Biochemist: The target is a coil containing protein from unclassified Zobellviridae: MKLLSSIKESVEGLIARYDTYKHSKAMLVQVAGDPKIKVRVATDTGRAIYIDGALKDNVLSLLEQAVREEGEALEVVAHQLQVVDQITTTLGDTE

The starting design is a 63-residue minibinder: DDFDLRDRLAEKAERVIERLERYRRSDNPKIRRIATRLLRHLAVQSRDPGGGAAYLRRIMRSI

A model of the two together, with the target as the first chain:
Amino acid sequence: MKLLSSIKESVEGLIARYDTYKHSKAMLVQVAGDPKIKVRVATDTGRAIYIDGALKDNVLSLLEQAVREEGEALEVVAHQLQVVDQITTTLGDTE
Amino acid sequence: DDFDLRDRLAEKAERVIERLERYRRSDNPKIRRIATRLLRHLAVQSRDPGGGAAYLRRIMRSI
């Protein structure tokens, strides 16, 4: 009972991670493609700096790598689900 | 690509979970054990995305 609830939460979490990944990927493409767009770094109190030029390029490079790694992690999970499905089919054939 | 990934994460998981829950009630204790292990793996996937491949390969060999 609690295990099934945990599994449903885990699947919902993966879908949320995918949605965030897709949105982040699209936003980084848009920001990187427009030199007029600056990166805003803000505190909890709303104080902010705006960066562009070489510093913007460096920050975007780090964020692009992080988003790429998240995409790769999500592909690994999707492949693992395919493997679990294959094992489940084999169990059915054995039973 | 992106559409296919979302379907692989959501739709496939639902079908696999249903089948594994049936196998947890199998008369065969090896099948019950493997089904429970696989369900536990699914429960942690959102929190541990990179660590499961060797574990799953080990389970596959045990069949």

Where do they meet?

Structural biologist: Along two helical stretches of the target. One offers hydrophobic Ile7, Val11, Leu14 and Tyr18. The other runs from about Leu74 to Gly92, mixing nonpolar residues such as Leu81, Val84 and Ile87 with acidic Glu75 and Asp85. All three binder helices contribute. The structures and binding effects here come from computation, not measurement.

Biochemist: Each step edits the best design so far and is compared with it. What do Phe3Trp and Leu5Met do to the starting binder?

Structural biologist: Computed binding goes down, with no reliable placement of the binder. Phe3 only grazes target Tyr18, while Leu5 nestles against target Tyr18, Leu74 and Glu75. Flexible methionine may fit less snugly, but either edit could be responsible.

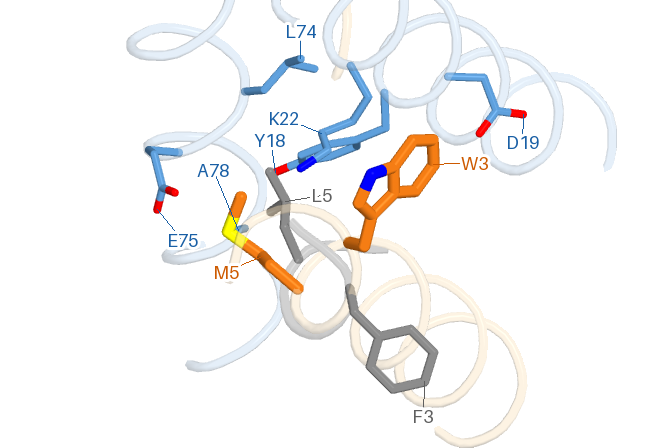
Leu5Met and Phe3Trp near target Tyr18, Leu74 and Glu75, with old side chains gray, new ones orange and target residues blue. Here and below, any dashes link polar atoms that lie close in one sampled model; the discussion ignores those that don't recur across predictions.

Biochemist: And Tyr23Ala with Val44Ile?

Structural biologist: The pair scores below the start, and the pose is uncertain. Tyr23, on the first helix, covers target Thr88, Leu91 and Gly92 and hydrogen-bonds to the Gly92 backbone. Alanine could hardly do either, though the edit at Val44, which brushes target Ser10, may also matter.

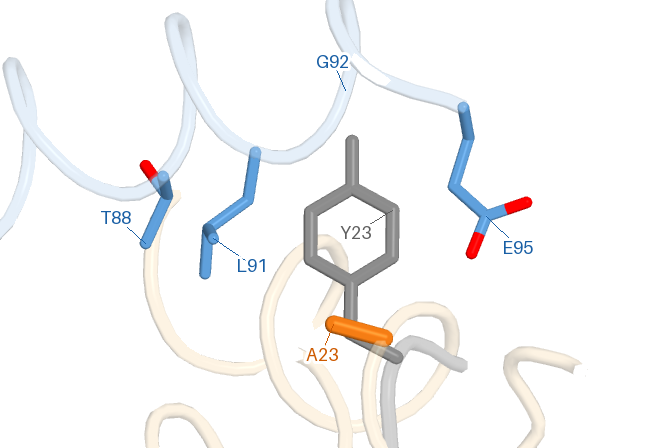
Tyr23Ala with target Thr88, Leu91, Gly92 and Glu95.

Biochemist: What about Tyr23Arg alone?

Structural biologist: It is predicted to be harmful, again without a trustworthy pose. Arginine is long and can donate hydrogen bonds, so the result suggests that this patch prefers tyrosine's flat ring.

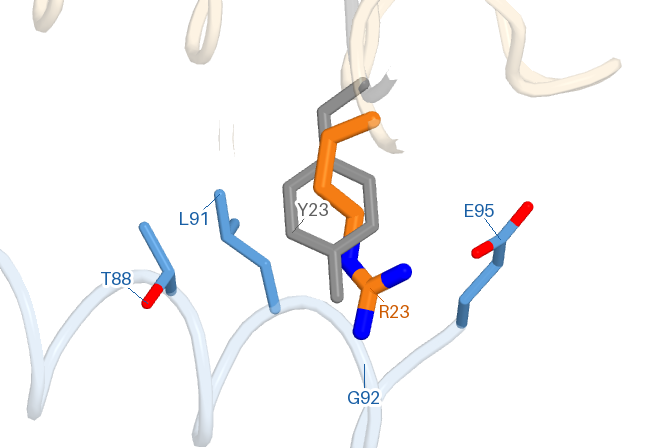
Tyr23Arg beside target Thr88, Leu91, Gly92 and Glu95.

Biochemist: How does Leu38Asn fare, on the second helix?

Structural biologist: Predicted binding is weaker, and the docking is doubtful. Leu38 rests on target Val84 and Ile87, whose side chains offer a polar amide no hydrogen-bond partner. That probably makes asparagine costly to bury.

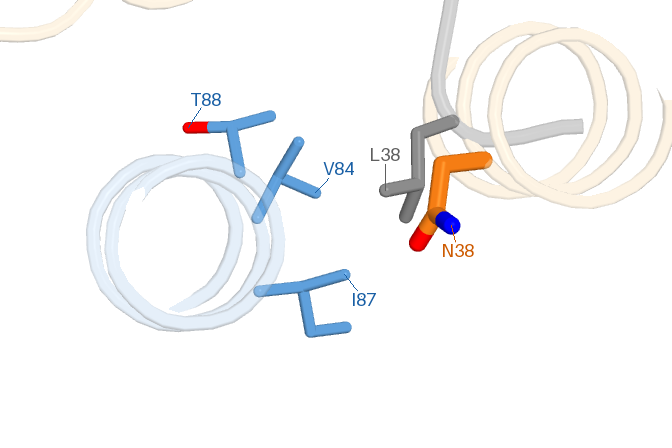
Leu38Asn with target Val84, Ile87 and Thr88.

Biochemist: Next come Val16Leu and Leu42Ile.

Structural biologist: Computed binding goes up sharply, and both edits are carried forward. Val16 meets only target Asp85, whereas the longer leucine also reaches Leu81, Val84 and Thr88. Position 42 trades a backbone hydrogen bond to target Ser10 for packing against Leu81 and Val84. Binder Leu9 also gains hydrophobic contacts. Fuller coverage of nonpolar surface is the likely reason, though the credit cannot be divided.

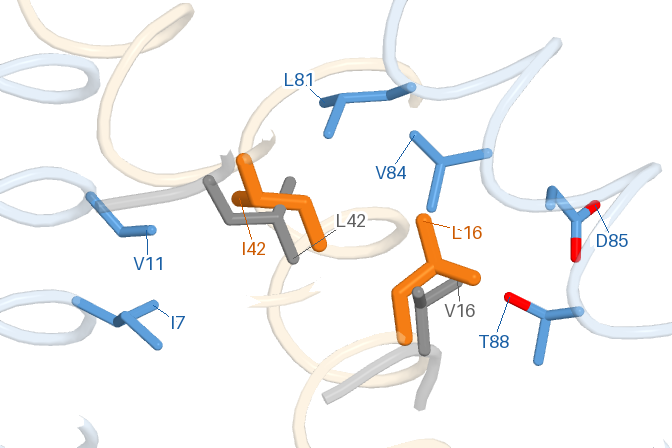
Val16Leu and Leu42Ile around target Leu81, Val84, Asp85 and Thr88.

Biochemist: On that new design, what about Arg8Met and Leu39Ile?

Structural biologist: Together they are computed to be unfavorable. Methionine keeps target Ala78 and adds Gln82, but cannot make arginine's salt bridge to Glu75. Ile39 retains target Ile7 and adds Leu3, while binder Leu9 loses several contacts. The missing charge pair is one plausible cause.

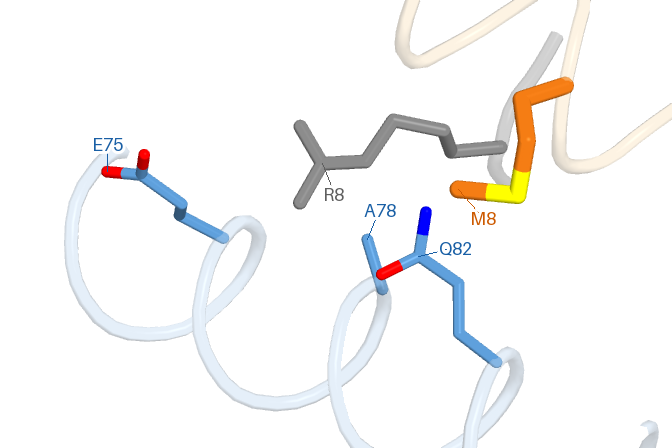
Arg8Met near target Glu75, Ala78 and Gln82.

Biochemist: What does Met60Arg do on the third helix?

Structural biologist: It scores above the best design so far and is kept. Methionine touches target Ile87 and Thr90, while arginine retains just Ile87 and forms no salt bridge. The contacts don't explain the gain.

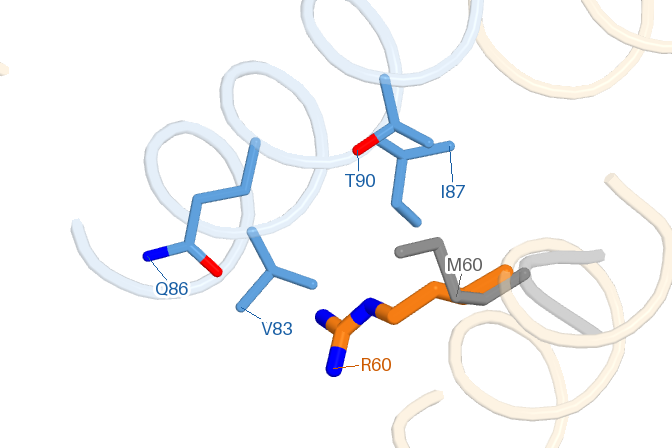
Met60Arg with target Val83, Gln86, Ile87 and Thr90.

Biochemist: Then Gln45Tyr with Arg60Lys?

Structural biologist: Predicted binding is much weaker. Position 45 leaves target Gln80 for Leu14, Val77 and Leu81, and lysine touches Ile87 as arginine does. Elsewhere, binder Ala13 and Ser46 lose contact with target Val11 and Leu14. The bulky ring may disturb its neighbors, but the lysine could contribute too.

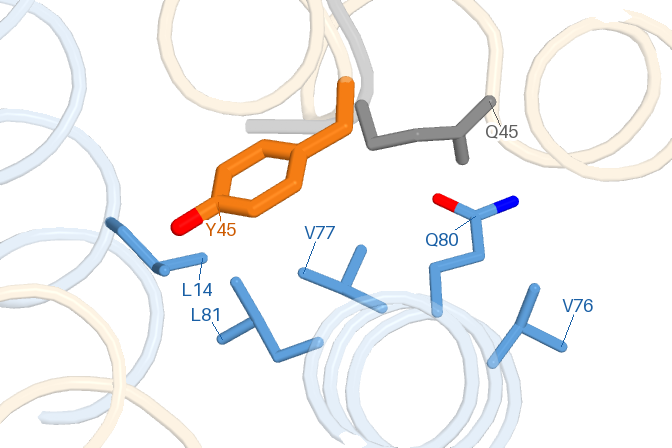
Gln45Tyr among target Leu14, Val77, Gln80 and Leu81.

Biochemist: How about Ile31Leu and His41Ser?

Structural biologist: Computed binding falls steeply. Leu31 keeps target Leu91 but lets go of Glu95. Short serine lacks histidine's hydrogen bond to target Gln80 and only skims Val84. Binder Leu16 and Ile42 also lose packing, so the center of the interface may loosen.

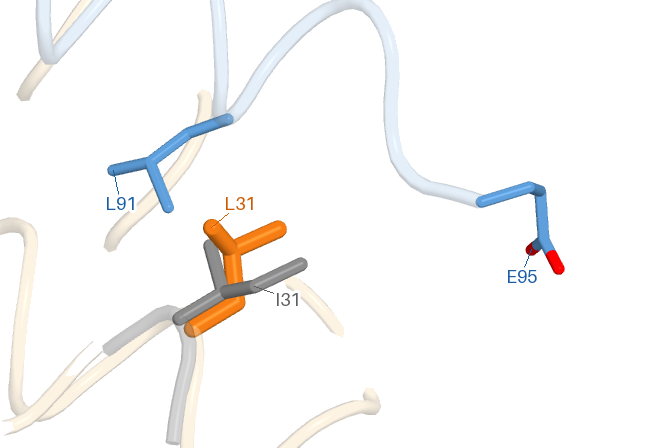
Ile31Leu beside target Leu91 and Glu95.

Biochemist: And Arg19Leu with Tyr23Leu?

Structural biologist: They are predicted to be very harmful, and no dependable pose emerges. Arg19 forms a salt bridge with target Asp85, lies against Thr88 and hydrogen-bonds to Thr89. Leucine can supply neither polar interaction, and at position 23 it removes the ring over target Leu91. Either loss could matter.

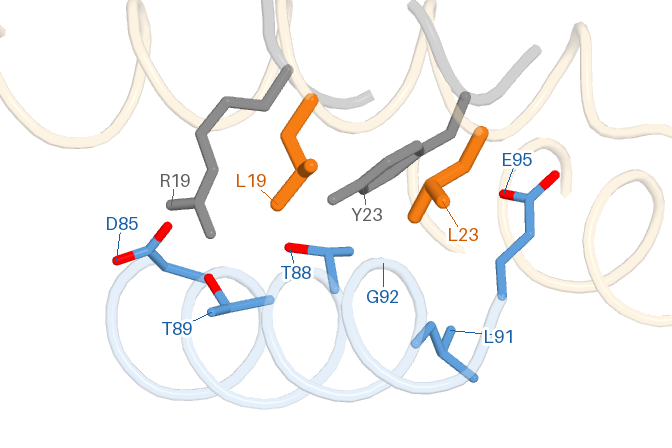
Tyr23Leu and Arg19Leu along target Asp85, Thr88, Thr89 and Leu91.

Biochemist: What follows from reversing a charge with Arg40Glu?

Structural biologist: Predicted binding is essentially unchanged, so the edit is not kept. Arginine scarcely reaches target Leu3 and Ile7, and glutamate leans on Leu3. Neither makes a salt bridge to the target, which may be why charge matters little here.

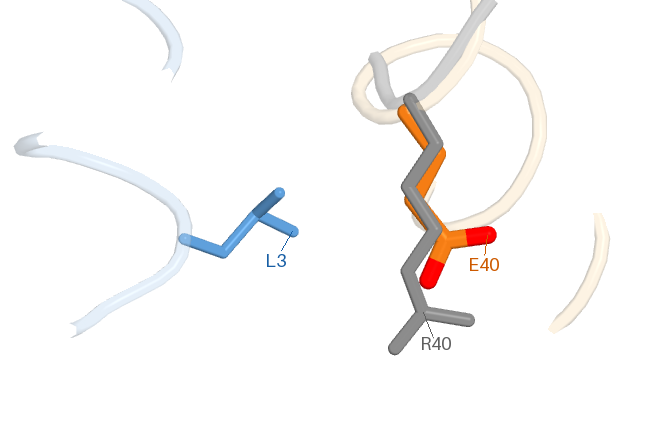
Arg40Glu next to target Leu3.

Biochemist: What about Leu16Arg?

Structural biologist: It scores below the best design so far. Arginine gains a salt bridge to target Asp85 and keeps Leu81, but gives up Val84 and Thr88. Binder Lys12 meanwhile loses its own bridge to Asp85. The edit appears to sacrifice packing merely to swap one charge pair for another.

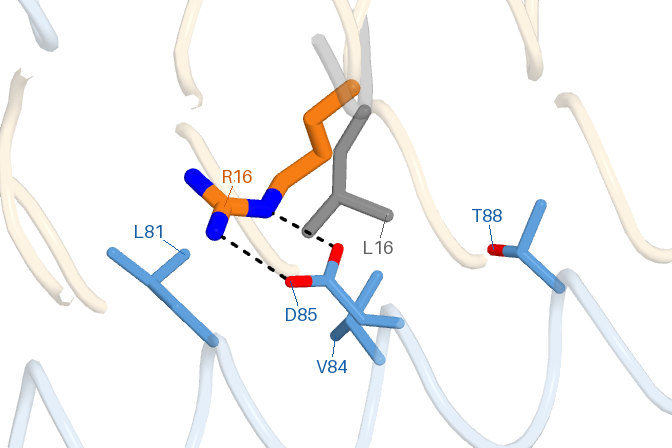
Leu16Arg with target Leu81, Val84, Asp85 and Thr88.

Biochemist: And Leu16Val together with Ile63Leu?

Structural biologist: Computed binding drops a long way. Valine again touches only target Asp85. At the binder's C-terminus, Leu63 holds target Thr90 and Leu91 but loses Thr94. This fits a need for leucine's reach at position 16, although the second edit clouds the comparison.

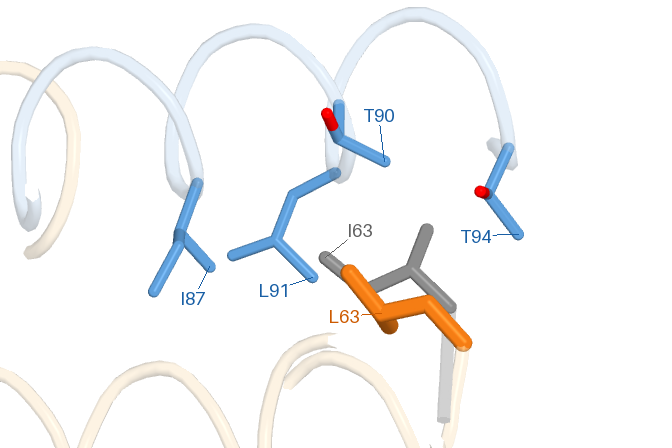
Ile63Leu near target Ile87, Thr90, Leu91 and Thr94.

Biochemist: What if Ile63Leu comes with Arg60Leu?

Structural biologist: That pair is computed to be strongly unfavorable. Leu60 meets target Ile87 just as arginine does, and Leu63 again loses Thr94. So small a contact change hardly explains the drop. Appearing in both steps makes Ile63Leu suspect, but it is never tested alone.

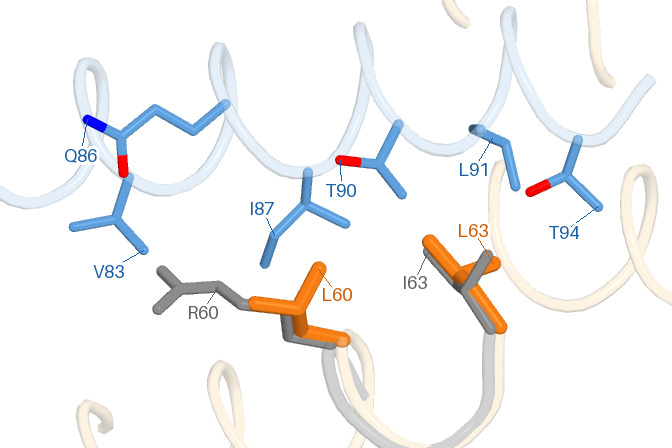
Ile63Leu and Arg60Leu with target Ile87, Thr90, Leu91 and Thr94.

Biochemist: How does Arg24Met do, on the first helix?

Structural biologist: Predicted binding is weaker. Both side chains sit at the fringe, just grazing target Leu3, so direct contacts offer no explanation.

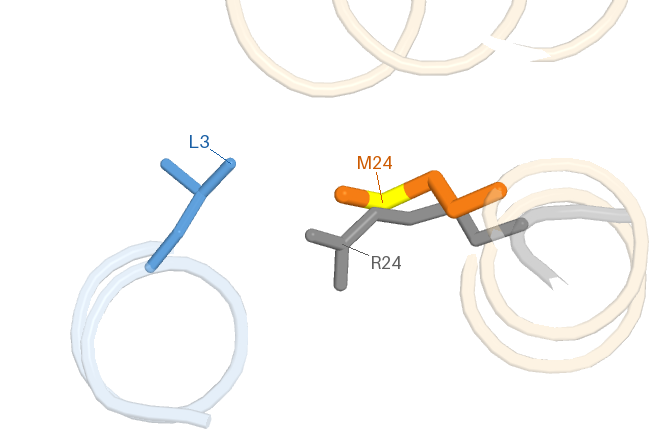
Arg24Met near target Leu3.

Biochemist: What about Gln45Asp?

Structural biologist: It scores far below the best design so far. Aspartate still touches target Gln80, but binder His41 and Gly51 lose their hydrogen bonds to that residue. A negative charge close to the backbone may upset this polar network.

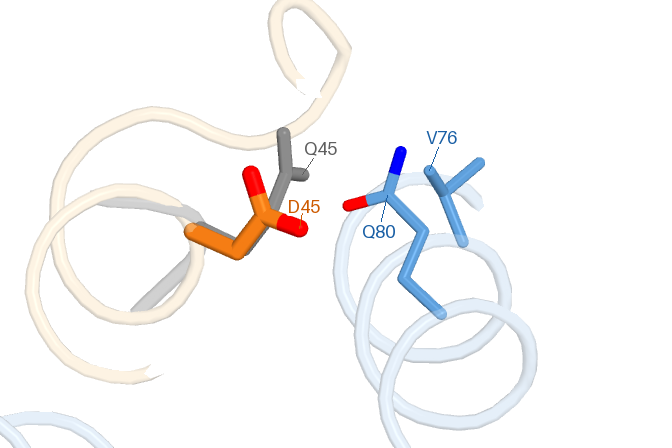
Gln45Asp beside target Val76 and Gln80.

Biochemist: And Gln45Ala?

Structural biologist: It is predicted to be helpful and is carried forward. Alanine makes only faint contact with target Val77 and Gln80, but binder His41 now settles against Gln80 and Val84, and Tyr23 regains its hydrogen bond to target Gly92. Some packing is lost elsewhere. A small, neutral, helix-favoring residue may leave its neighbors room, which would also fit the results with tyrosine and aspartate.

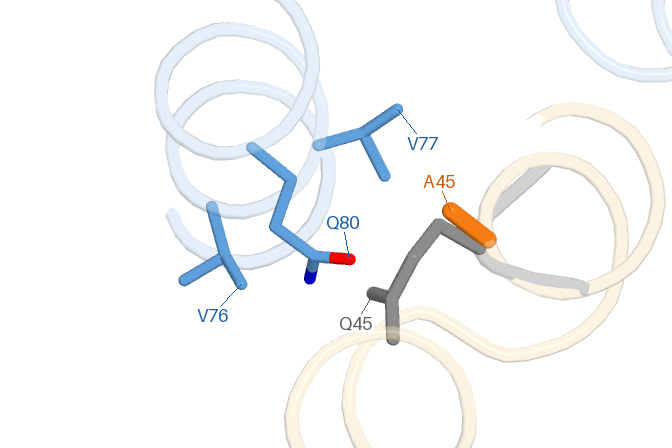
Gln45Ala with target Val76, Val77 and Gln80.

Biochemist: Which design comes out best overall?

Structural biologist: The one carrying Val16Leu, Leu42Ile, Met60Arg and Gln45Ala. Its predicted binding is much stronger than the start's, and its interface is modelled with confidence.

Its sequence is: DDFDLRDRLAEKAERLIERLERYRRSDNPKIRRIATRLLRHIAVASRDPGGGAAYLRRIRRSI

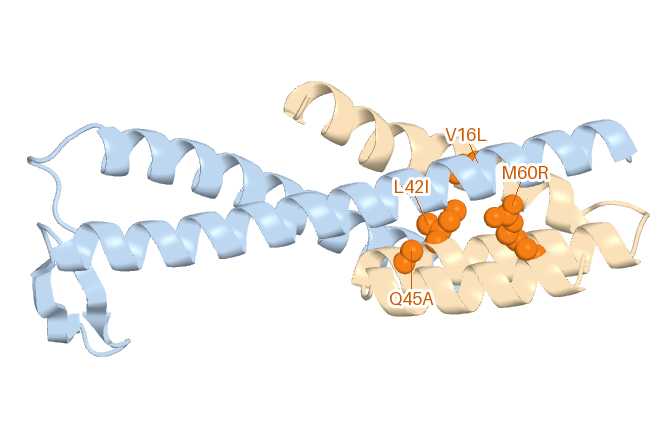
The final complex, with the target pale blue, the binder pale orange and side chains that differ from the start as orange spheres.

Biochemist: So what does this target want from a binder?

Structural biologist: The predictions favor aliphatic side chains over its nonpolar center: binder Leu16, Leu38 and Ile42 against target Leu81, Val84, Ile87 and Ile7. At one end, binder Leu5 and Leu9 cover target Tyr18 and Leu74. At the other, the ring of binder Tyr23 spans target Thr88 to Gly92.

Around that core, the favored design pairs binder Arg8 with target Glu75, binder Lys12 and Arg19 with target Asp85, and binder His41 with target Gln80, though none of these is edited alone. Binder position 45 does best with small, neutral alanine, and position 40 tolerates either charge. Arginine is preferred at 24 and 60, for reasons the contacts leave open.

The predictions argue against polar or charged replacements at 16 and 38, losing the ring at 23, and aspartate at 45. More tentatively, they discourage bulk at 45 and leucine at 63.